User: The target is a DUF2815 family protein from Clostridia.

Target sequence: MRTNLVIIEGAKFIYDTNFSGDPKRDRFGNDQRKANLVIPDIEQARRLIDEGYNVKLTKPKEGEEEGFIPRYYVVIKVNYDSPWPPKIYLVTEEENATLLDAESVSVIDDMWVESVNVVLNPYEGPNGKSLYVKSMEVFQKVDDDPISSKYAKNRRYDDSDEEEDIPFN

Starting minibinder: GGFDLFDENDPALAELYAAEGAEAVLAYLYENPLTAPPGIPDRPEELTPEDIERFKRWARREYERYQRRLAQQ

Here is the predicted structure of the unmutated complex.
Amino acid sequence: MRTNLVIIEGAKFIYDTNFSGDPKRDRFGNDQRKANLVIPDIEQARRLIDEGYNVKLTKPKEGEEEGFIPRYYVVIKVNYDSPWPPKIYLVTEEENATLLDAESVSVIDDMWVESVNVVLNPYEGPNGKSLYVKSMEVFQKVDDDPISSKYAKNRRYDDSDEEEDIPFN
Amino acid sequence: GGFDLFDENDPALAELYAAEGAEAVLAYLYENPLTAPPGIPDRPEELTPEDIERFKRWARREYERYQRRLAQQ
Repeated sequence: MRTNLVIIEGAKFIYDTNFSGDPKRDRFGNDQRKANLVIPDIEQARRLIDEGYNVKLTKPKEGEEEGFIPRYYVVIKVNYDSPWPPKIYLVTEEENATLLDAESVSVIDDMWVESVNVVLNPYEGPNGKSLYVKSMEVFQKVDDDPISSKYAKNRRYDDSDEEEDIPFN
Repeated sequence: GGFDLFDENDPALAELYAAEGAEAVLAYLYENPLTAPPGIPDRPEELTPEDIERFKRWARREYERYQRRLAQQ
């Protein structure tokens, strides 16, 4: 039997992420690995609401209502303690990706993420419907200062010529 | 944190595991796909022997955790 996957491309995280599962990063002290994912396609967000997912809408702070554009977002969850753990890739330059694991996935919590592409497994538990990461590509933001960016690309962050990975951080 | 296979507030699956073992639980999960662990292969014939062994080990760990939760209250 088959579950319908939810695919969200070109998304962004909003607020702090907790891919490490550190209870200190959670307002309620939970150790669940999770993030808030902005859903760029408004029609997709509305369909998820109709399907019963807890899609939330950003609200302006008092005094910031003028020009505010609300965004839909949903919690996504990560579980490495599963027979089928997620495949989460850190993409540091075009087509150069590093597969993260339960320990290394925490680097996402400390980086500037440009965008993500994610495939989500639906789950219906006792507390309602939720979305677990099946696979995800995380794109780190490149410095867009035109002078600094010129020299950063020439360096490639790299250790070097032979194994010239784009470093994260 | 995260996903719990066995629920002390609805013990039917844990009772199935205890009575019939991990493969019976696995068959149940294919009948109830939204309760299955995220990422389970879509069809049972896609399960490799390695998938089944990983599931058996995971189910045993889940059952031990479930038993500890019952013992705590």

All structures and binding effects discussed here are predicted rather than measured.

The first step is G to Q at position 39 of the binder. What happens?

Expert: Computed binding goes down sharply. G39 sits in a binder loop, grazing target W84 and N121, and with glutamine no reliable pose emerges. The loop may need glycine's small size or backbone freedom. The starting design remains the reference.

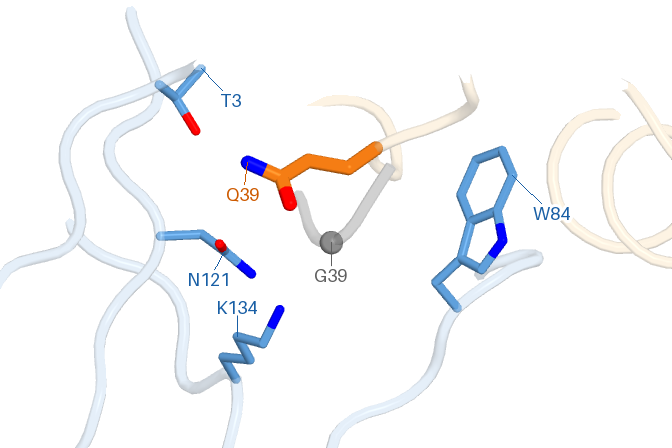
G to Q at position 39, overlaid on the earlier pose, with the old residue gray, the new orange, and target T3, W84, N121 and K134 blue. Throughout, dashed lines are the polar contacts of just the one model drawn; the text follows the consensus of the predictions, so the two can differ.

User: What about G to V at position 39, P to V at 41, F to I at 55 and W to I at 58?

Expert: Computed binding again goes far down, and the binder's placement is uncertain. In the reference, loop residue P41 and F55 in helix 3 rest against target W84, while binder W58 meets target D81, S82 and P83. No single replacement can be blamed.

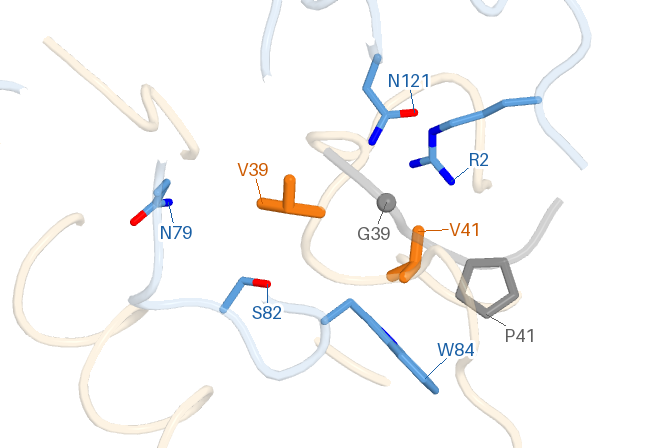
G to V at position 39 and P to V at 41, with target R2, W84 and N121.

User: And D to N at position 7, L to F at 34, A to S at 36 and R to K at 54?

Expert: Computed binding holds about level, so the reference stays. In the binder's loops, N7 leans on target P126, S36 hydrogen-bonds to target R2, and F34 adds packing against target N4 and P122. Binder positions 54 and 1 lose hydrogen bonds to target P83 and D31, respectively, perhaps cancelling those gains.

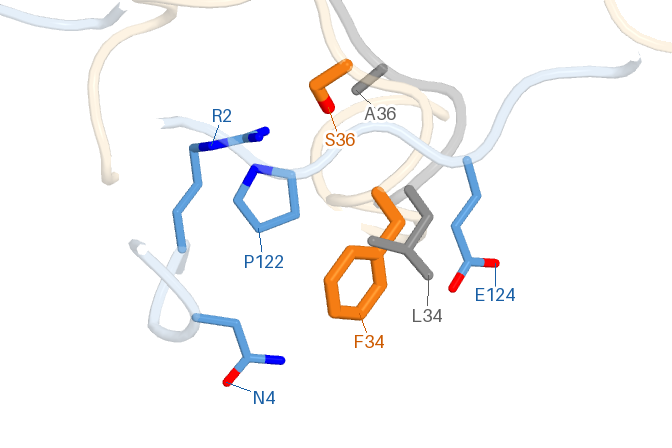
L to F at position 34 and A to S at 36, with target R2, N4, P122 and E124.

User: What does D to N at position 42 do?

Expert: It leaves computed binding essentially unchanged and is not kept. This loop residue trades a backbone hydrogen bond with target M1 for a faint touch on target R2, suggesting that the bond is dispensable.

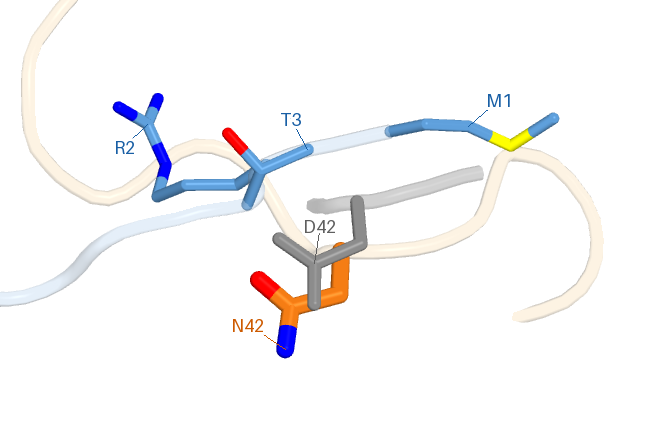
D to N at position 42, with target M1, R2 and T3.

User: How about Y to I at position 30?

Expert: Computed binding goes down. Y30, in helix 2, lies against target M1. The shorter isoleucine might not reach it, though there is no dependable pose to confirm that.

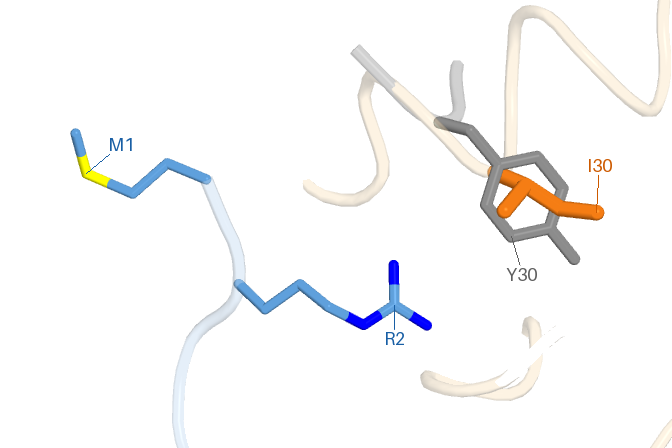
Y to I at position 30, with target M1 and R2.

User: And W to N at position 58?

Expert: Computed binding goes down steeply. Binder W58 hydrogen-bonds to the backbone of target D81 and covers S82 and P83. The variant cannot be placed reliably, plausibly because asparagine can donate a hydrogen bond but lacks the broad ring for packing.

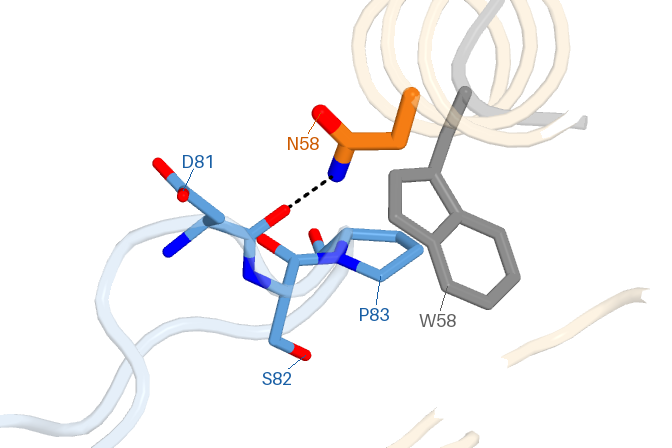
W to N at position 58, with target D81, S82 and P83.

User: What follows from G to E at position 2, L to D at 34, P to A at 38 and G to Q at 39?

Expert: Computed binding goes a long way down, with no convincing pose. The binder loses the P38 ring that lies against target N121 and Y132. However, Q39 is damaging alone, so this step says little about the other replacements.

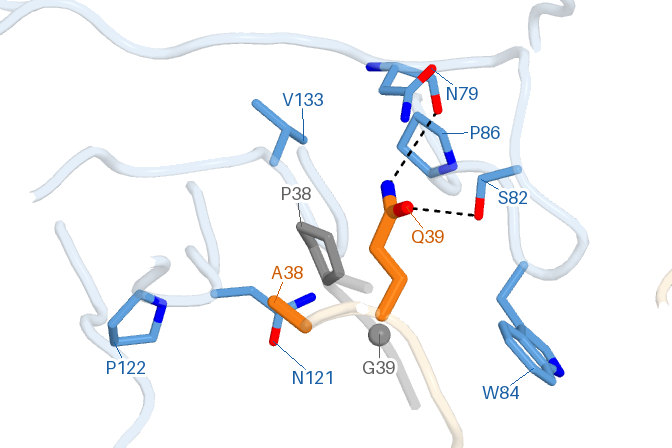
P to A at position 38 and G to Q at 39, with target W84, N121 and P122.

User: What about G to V at position 2, F to N at 3, P to I at 41 and R to Y at 61?

Expert: Computed binding goes down. This step removes the F3 ring from target Y123, the P41 ring from target W84, and the R61 charge that pairs with target D81. The new pose is uncertain, and any of these losses could matter.

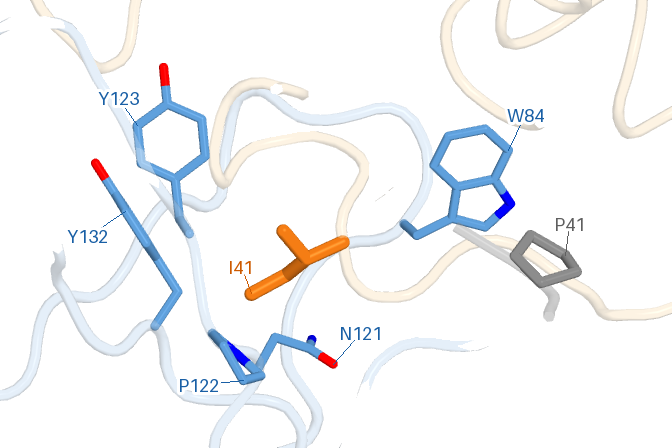
P to I at position 41, overlaid on the earlier pose, with target W84, N121 and Y123.

User: Next is D to N at position 4. How does it fare?

Expert: Computed binding goes up, making this the reference. Binder D4 has no lasting contact, whereas the asparagine in this loop meets target F168 and makes a backbone hydrogen bond to N169. Removing a negative charge may ease the approach to the target's acidic tail. Elsewhere, binder R65 gains a salt bridge to target D81, and binder L34 and F55 settle against target P122 and P83.

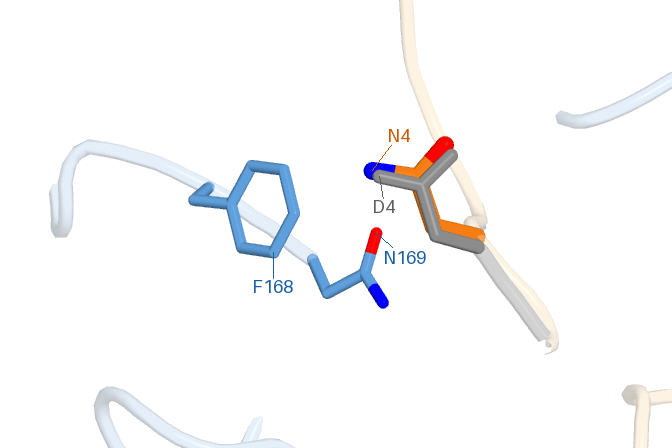
D to N at position 4, with target F168 and N169.

User: And A to R at position 36?

Expert: Computed binding goes down heavily. Alanine in this loop only brushes target M1 and Y123, and arginine only brushes T3 and Y123. But binder Y30 and P33 come off target M1, and binder L34 off target P122, as though the long side chain displaces its neighbours.

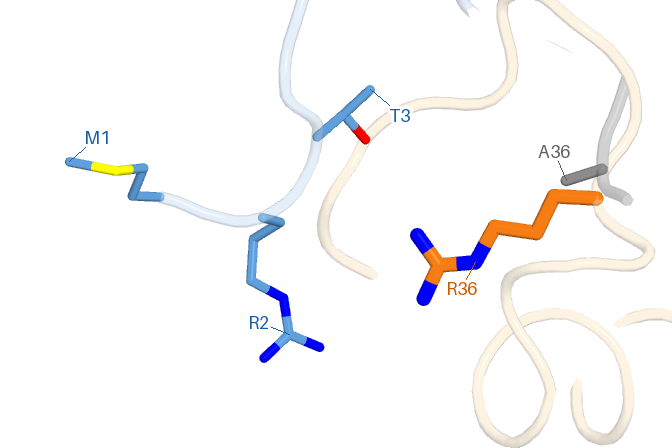
A to R at position 36, with target M1, R2 and T3.

User: What does D to S at position 7 do?

Expert: Computed binding goes up, and S7 joins N4 in the reference. Both aspartate and serine rest on target P126, so the benefit may be indirect. Binder N9 gains a hydrogen bond to target N127, and binder P38 reaches target Y123. Target D81 loses an unfavourable neighbour in binder E62, but also its salt bridge with binder R65.

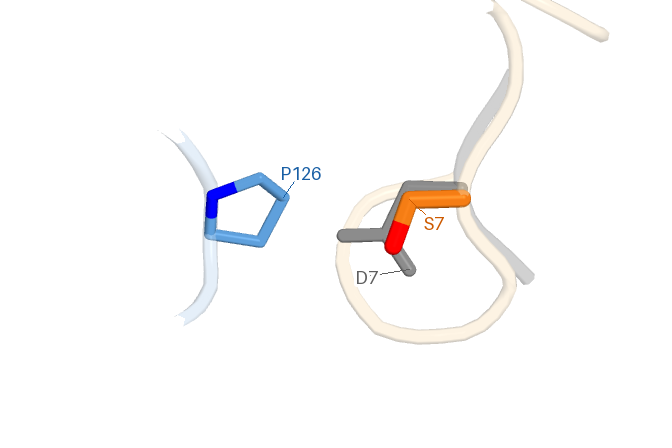
D to S at position 7, with target P126.

User: How about I to L at position 40?

Expert: With leucine, computed binding goes down. Either side chain sits against target W84, but the newly gained contacts of binder N9 and P38 disappear. Isoleucine's branching near the backbone may hold this loop in a more suitable shape.

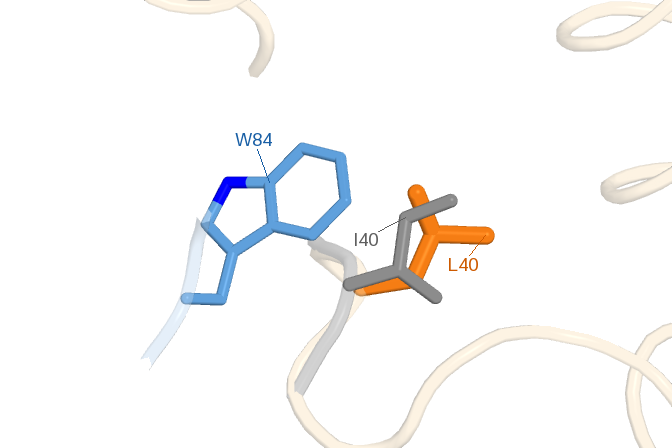
I to L at position 40, with target W84.

User: And L to G at position 29, L to N at 34, T to K at 35 and E to Q at 62?

Expert: Computed binding goes up, and all four enter the reference. Binder N34 exchanges leucine's packing for a hydrogen bond to target N4, keeping its backbone bond with target E124. The other three only skim the target. Binder D42 gains a salt bridge to target K134 and binder D51 a hydrogen bond to target W84, although the bond to target N127 is lost. The credit cannot be assigned to one replacement.

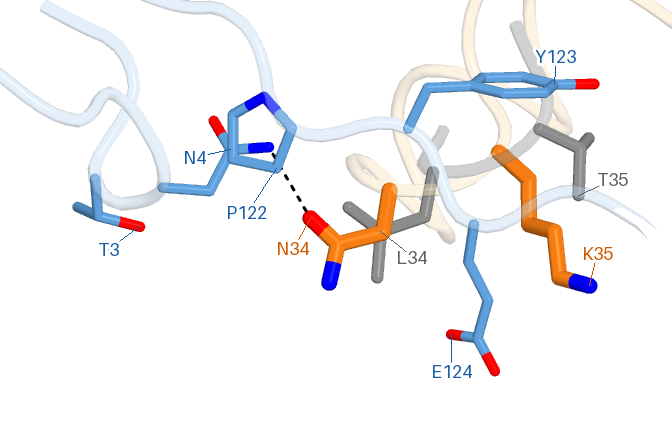
L to N at position 34 and T to K at 35, with target N4, P122, Y123 and E124.

User: What happens with A to M at position 36?

Expert: Computed binding goes down sharply. Like alanine, methionine hardly touches target Y123. Some packing appears elsewhere, but binder P38, D42 and D51 lose theirs against target Y123, R2 and W84, respectively. As with arginine, bulk here seems to disturb the loop's fit.

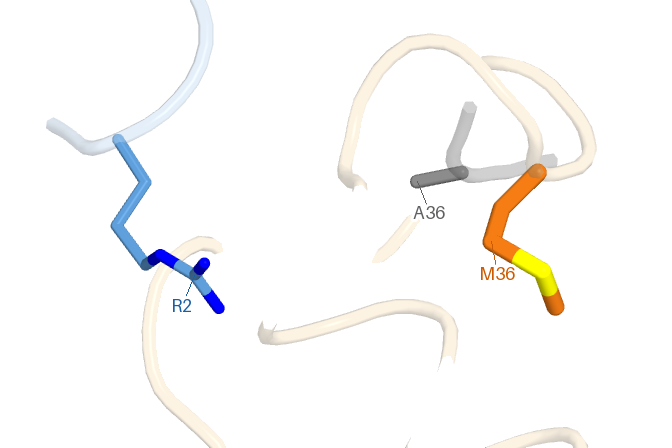
A to M at position 36, with target R2.

User: And P to L at position 41?

Expert: Computed binding goes far down. Leucine makes a backbone hydrogen bond to target R2 but gives up proline's contact with target W84. Binder P37 also leaves W84, and binder P38 and G39 let go of target N121. Proline's rigidity probably organizes this whole stretch.

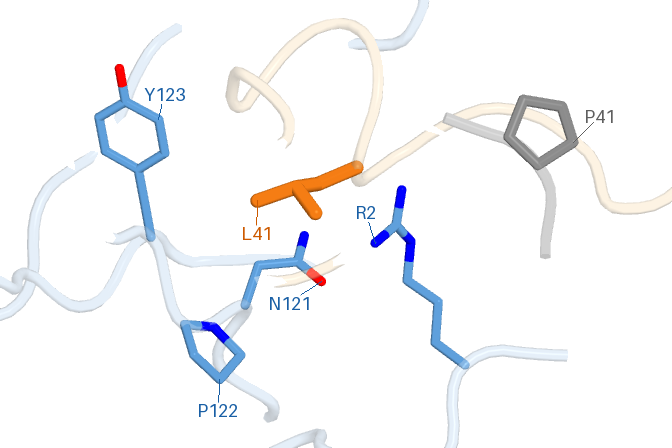
P to L at position 41, with the old binder overlaid on the new pose near target R2, N121, P122 and Y123.

User: Which design is best overall, and what does this target want?

Expert: The best is the reference carrying N4, S7, G29, N34, K35 and Q62. Its computed binding is far above the start's, and its interface is confidently predicted.

Final sequence: GGFNLFSENDPALAELYAAEGAEAVLAYGYENPNKAPPGIPDRPEELTPEDIERFKRWARRQYERYQRRLAQQ

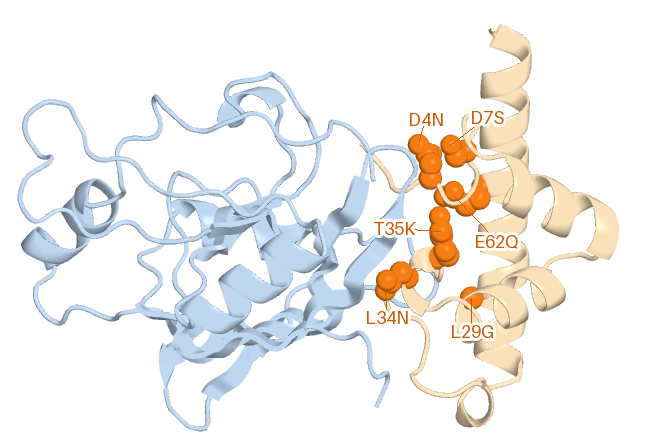
The final complex, with the target pale blue, the binder pale orange and side chains that differ from the start as orange spheres.

The predictions favor a binder loop of P37, P38, G39, I40 and P41 fitted against target W84, N121, Y123 and Y132. Single replacements support glycine at 39, isoleucine at 40 and proline at 41, as well as tyrosine at 30 and tryptophan at 58. In helix 3, aromatic F55 and W58 cover the target around P83, while positive R61 and R65 pair with target D81. Binder F3 against target Y123 and the backbone bond from binder 34 to target E124 extend the modelled interface.

They also favor neutral polar residues over aspartate at binder positions 4 and 7, and a small residue at 36. They argue against long side chains at 36, shrinking the aromatics at 30 or 58, and reshaping the loop from 39 to 41, even with a replacement as mild as I to L.